Fitting a minibinder to the surface of AcaC

An exposed β-strand poses two chemical problems at once: its backbone offers hydrogen bonds that demand precise alignment, while the side chains around it form an uneven surface that a partner must also fit. This site on the archaeal protein AcaC combines such a strand with largely nonpolar neighbours and loops bearing proline and phenylalanine.

The target sequence: MKGMAGLELEEIEKEMAAAFKYVLTAEDYKNALLENKLMGLKCDDCGAITCPPMAVCQKCGSKNLKSIELSGKGEIMTFTTITVPPQGFEGPYICCLVKTVEGPWVPGRLNYGVDEAQNDGMSLVGRKVVLEKGVAIPGDDFTVGEHVFPLFKLE

The starting minibinder, 92 residues long: GPEEYLQRYKGVKMPVYYRTEEGEDVLGELELIEVRKNSLVFRLRVFEGDEILVARARVPKSLASPLTFIYILEKAIEAAKKGEDVEITSFQ

In the starting design, binder Y17 and R19 paired backbone to backbone with target F79 and M77. The binder's second helix lay against the target's strands, and its first helix met the loops around target P86 and F142. All structures and effects described here were computed by structure prediction, not measured. Each variant was compared with the parent, the best design up to that point.

Y18A, in the binder's first strand, had a strongly positive predicted effect. Alanine kept tyrosine's contact with target T78, while binder F69 gained contact with target T80 and binder E74 formed a hydrogen bond to T78. Removing the ring probably let the second helix settle against the target. This variant became the parent.

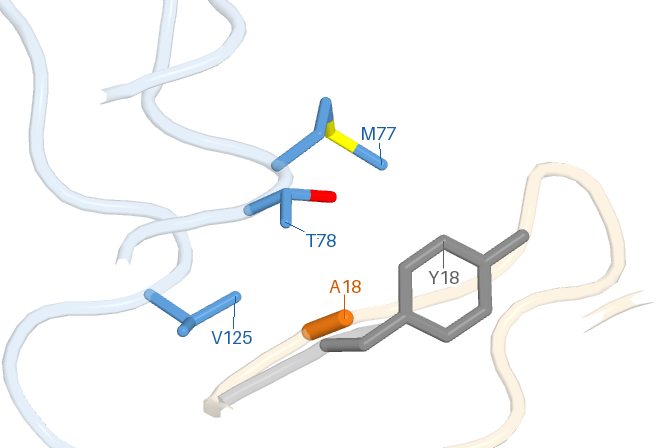
Y18A beside target M77, T78 and V125, with the old side chain gray, the new one orange and target residues blue. Each close-up shows one of several predicted models, with close polar atoms joined by dashes; the description keeps to bonds found in a majority of the models.

The predicted effect of I70A, in the second helix, was negative. Isoleucine had reached target T78, C95, C96, L97 and P107, whereas alanine retained only C96 and L97. A methyl group apparently left this patch underfilled, and the parent kept I70.

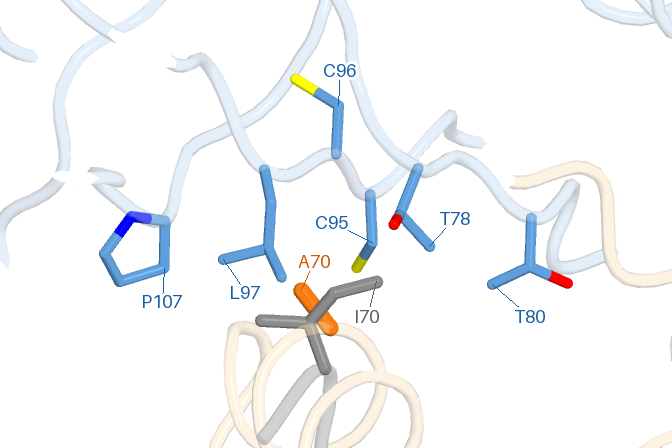
I70A among target T78, C95, C96, L97 and P107.

A64F, in the loop before the second helix, gave a positive predicted effect and was carried forward. Alanine had only grazed target F142. Phenylalanine rested against it, and binder Y5 joined the contact, suggesting a benefit from more nonpolar bulk here.

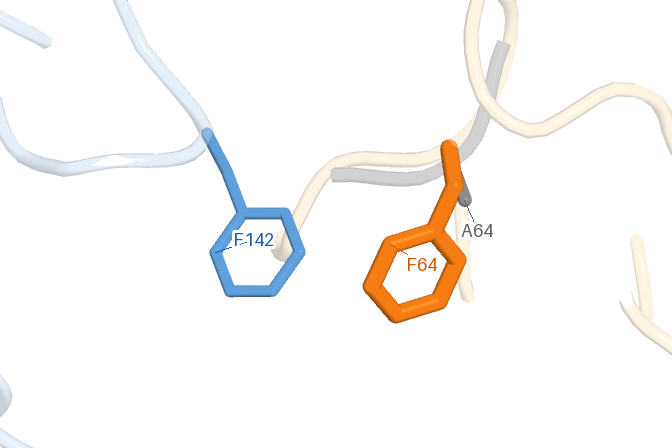
A64F next to target F142.

Together, R19K in the first strand and L73K in the second helix had a strongly negative predicted effect and were dropped. Binder K19 preserved the backbone pairing with target M77 but no longer packed against it. Binder K73 lost leucine's contact with target T78, and neighbouring E74 disengaged from target T78 and L97. Placing a charge where leucine had packed may have been costly, but neither mutation was tested alone.

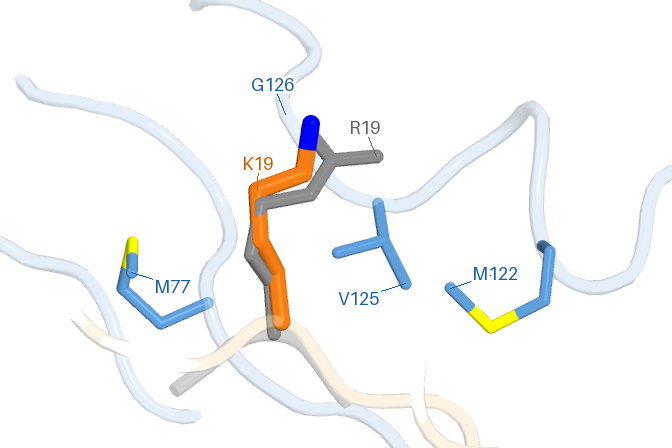
R19K near target M77, M122 and V125.

Combining P15E in the first strand with E21L in the following loop produced a large negative predicted effect, so the parent stood. The binder kept its backbone hydrogen bond from position 15 to target T80 and its contact from position 21 to target W105, although its L73 left target T78. These contacts explain little of so large a change. Losing proline's rigidity is one possible cause, but the two mutations cannot be separated.

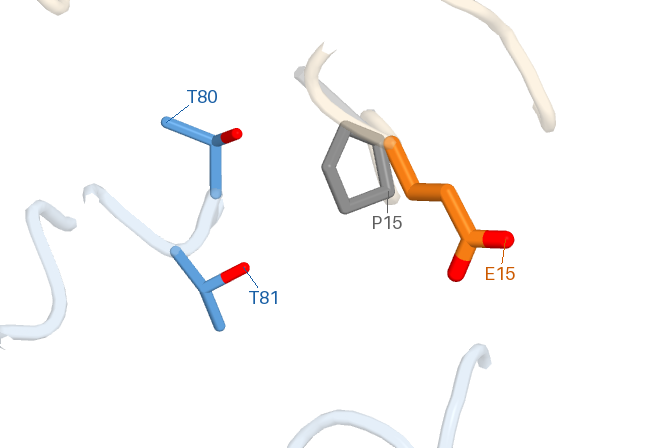
P15E alongside target T80 and T81.

The loop mutation F64I was predicted to be neutral, and F64 stayed. Isoleucine gave up the contact with target F142, as did binder Y5, and only brushed target T143. Meanwhile, binder P66 gained target I137 and H147, and binder L73 gained target T80. These gains may have compensated, making an aromatic ring dispensable.

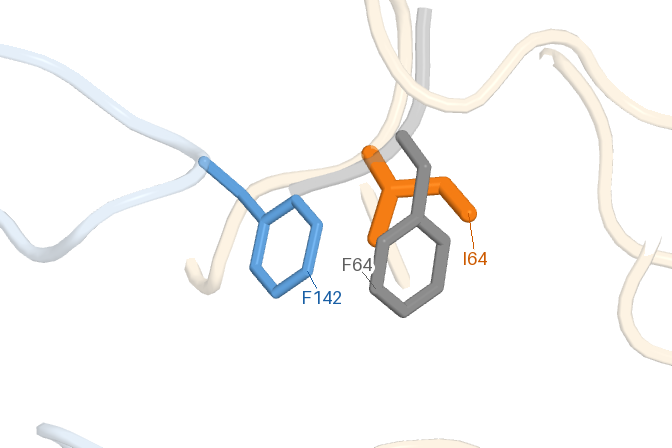
F64I beside target F142.

In the first helix, Y5M had no appreciable predicted effect and was not kept. Tyrosine had lain against target P86, Q87 and F142, while methionine found no lasting partner. The ring's contacts therefore seemed to contribute little.

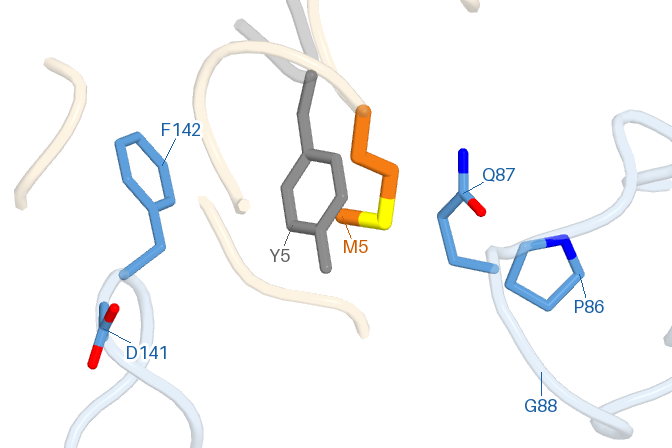
Y5M near target P86, Q87 and F142.

For A18F, in the first strand, the predicted effect was strongly negative. Phenylalanine touched target W105 as well as T78, but binder L73 lost its packing on T78 and binder E74 its hydrogen bond to it. Like the original tyrosine, this ring probably obstructed the second helix, so an added local contact came at a greater cost nearby. Alanine was retained.

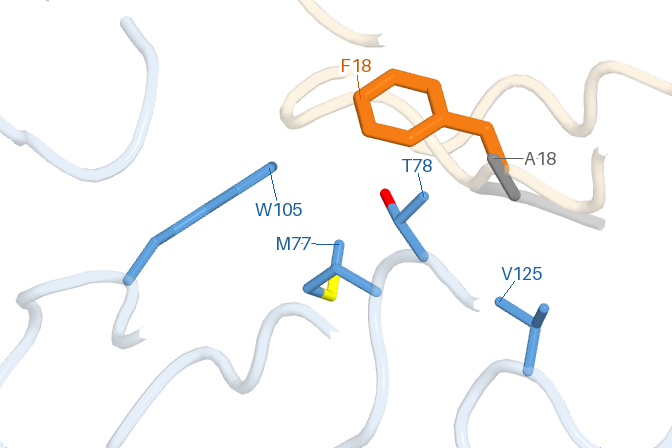
A18F with target M77, T78, W105 and V125.

F69I, in the second helix, had a positive predicted effect and entered the parent. Phenylalanine had contacted target T80 and I82, whereas isoleucine met target C95. The smaller, branched side chain may have fitted better between the helix and the target's strands.

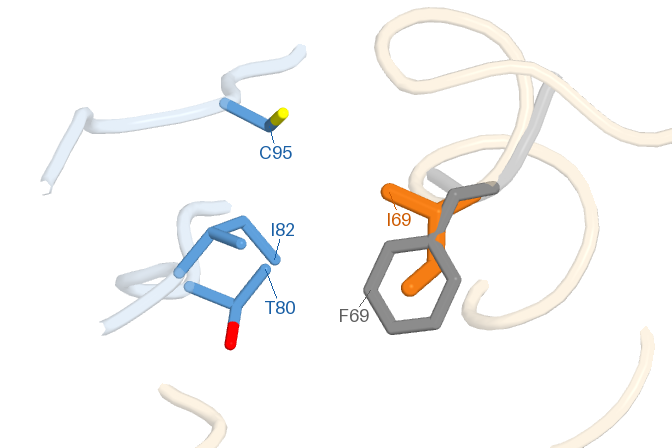
F69I facing target T80, I82 and C95.

Shortening the adjacent residue with I70V was neutral in the prediction, leaving I70 in place. Valine held target C95, C96 and L97 and exchanged T78 for P107, while binder L73 gained target T80. Unlike alanine, valine seemed large enough to cover the patch.

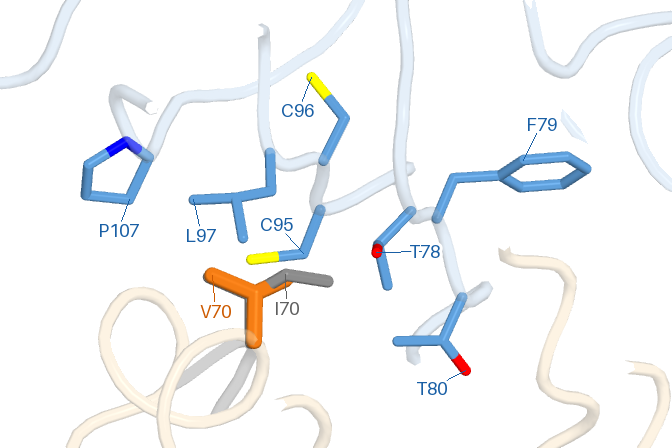
I70V against target T78, C95, C96, L97 and P107.

The predicted effect of Y9W, in the first helix, was negligible. Tryptophan contacted target I82 and P86 in place of P85, and binder F64 lost target F142. The larger ring appeared to rearrange the packing without improving it, and was not adopted.

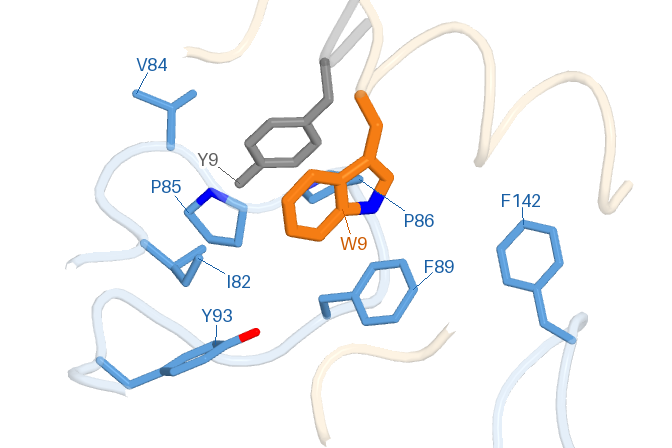
Y9W near target I82, P85, P86 and F142.

Y5K and Y9H, made together in the first helix, had a neutral predicted effect and left the parent unchanged. At binder position 5, contact shifted from target D141 to Q87 and F142. Histidine replaced packing on target P85 with a hydrogen bond to the backbone of target V84, and binder L27 gained target M122. This region seemed to accommodate more polar side chains.

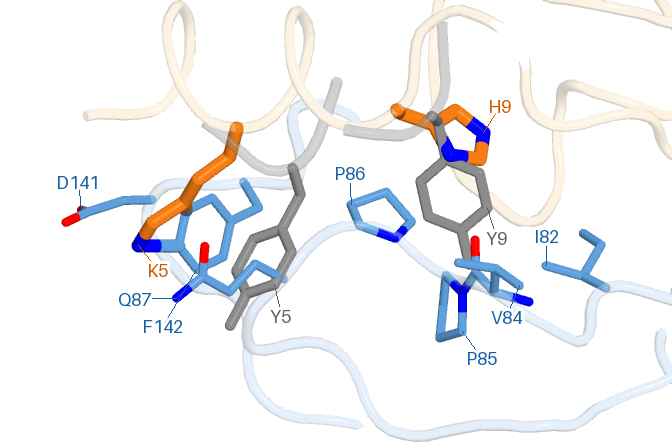
Y5K and Y9H by target V84, P85, Q87, D141 and F142.

Y5N made essentially no predicted difference and was set aside. Tyrosine's packing on target D141 gave way to glancing contacts with P86, Q87 and D141, while binder L27 again reached target M122. As with methionine, the result suggested that little depended on this side chain.

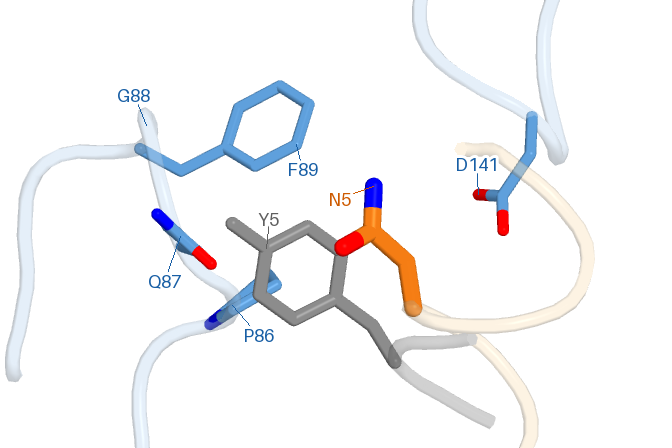
Y5N near target P86, Q87 and D141.

At the binder's C terminus, Q92N was predicted to be neutral, so glutamine remained. The shorter amide scarcely reached target M54, on which glutamine had rested, and binder L67 lost target H147. Both contacts were probably peripheral.

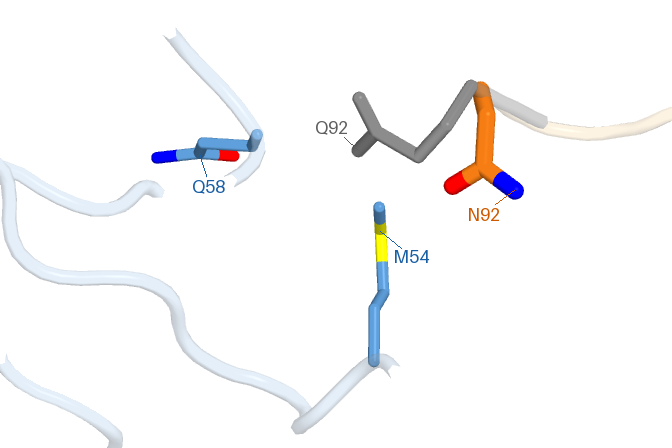
Q92N beside target M54 and Q58.

I70P brought a negative predicted effect and was discarded. Proline touched the same target residues as valine had, C95, C96, L97 and P107, although binder I69 lost C95. The difference may lie in the backbone, since proline lacks an amide hydrogen and can strain a helix.

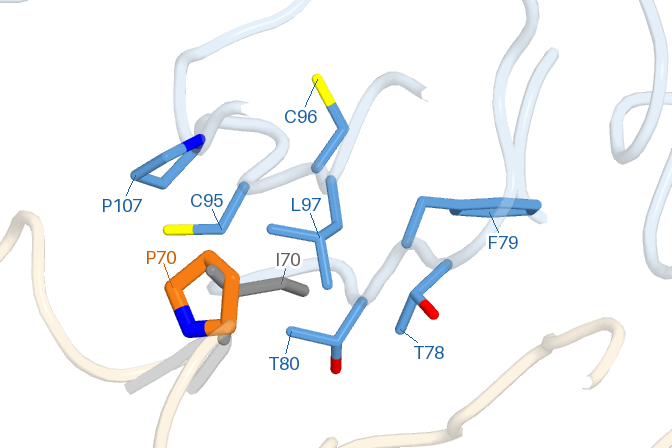
I70P among target T78, C95, C96, L97 and P107.

Removing a hydroxyl through Y9F had a neutral predicted effect, and tyrosine stayed. Phenylalanine lost the packing on target P85 and only skimmed V84. Binder I69 also lost target C95 without evident cost, so that contact alone is unlikely to explain the effects of F69I or I70P.

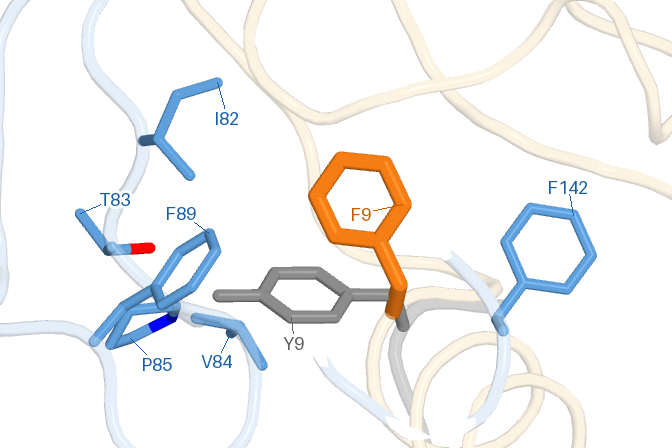
Y9F near target I82, V84 and P85.

Pairing L27E in the second strand with L73I in the second helix gave a positive predicted effect, and both were kept. Binder E27 lay against target M122, presumably through its methylene groups, where the parent's leucine had made no consistent contact. At binder position 73, packing moved from target T78 to T80. Either mutation, or both, could account for the gain.

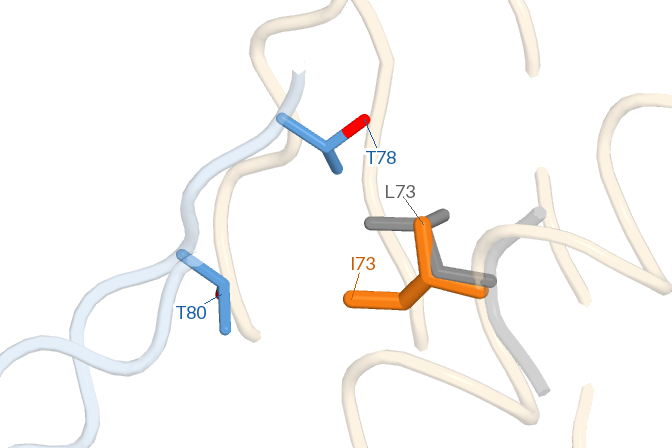
L73I next to target T78 and T80.

The best design overall carried Y18A, L27E, A64F, F69I and L73I. Their combined predicted effect relative to the start was strongly positive, and the interface was modelled with confidence.

Its sequence: GPEEYLQRYKGVKMPVYARTEEGEDVEGELELIEVRKNSLVFRLRVFEGDEILVARARVPKSLFSPLTIIYIIEKAIEAAKKGEDVEITSFQ

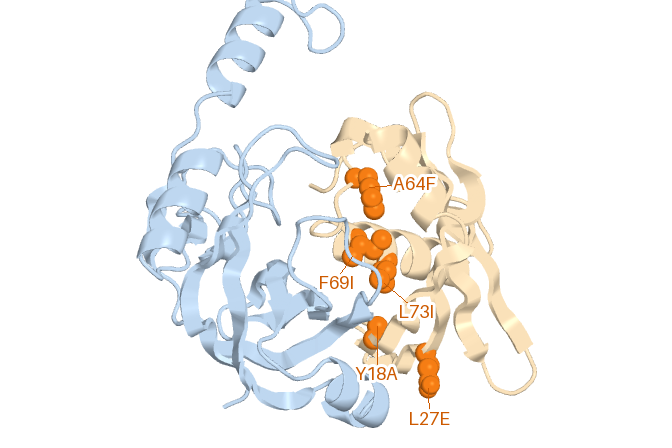
The final complex, with the target pale blue, the binder pale orange and side chains that differ from the start as orange spheres.

The predictions favor a binder that pairs its backbone at positions 17 and 19 with target F79 and M77 and seats a nonpolar helix face alongside. On the binder, that means a small residue at 18, isoleucine over phenylalanine at 69, isoleucine or valine at 70, and a sizeable hydrophobe such as phenylalanine or isoleucine at 64. Isoleucine at 73 is favored in combination with glutamate at 27, while positions 5, 9 and 92 tolerated every replacement tried. The predictions argue against aromatic rings at 18, alanine or proline at 70, and the pairs R19K with L73K and P15E with E21L.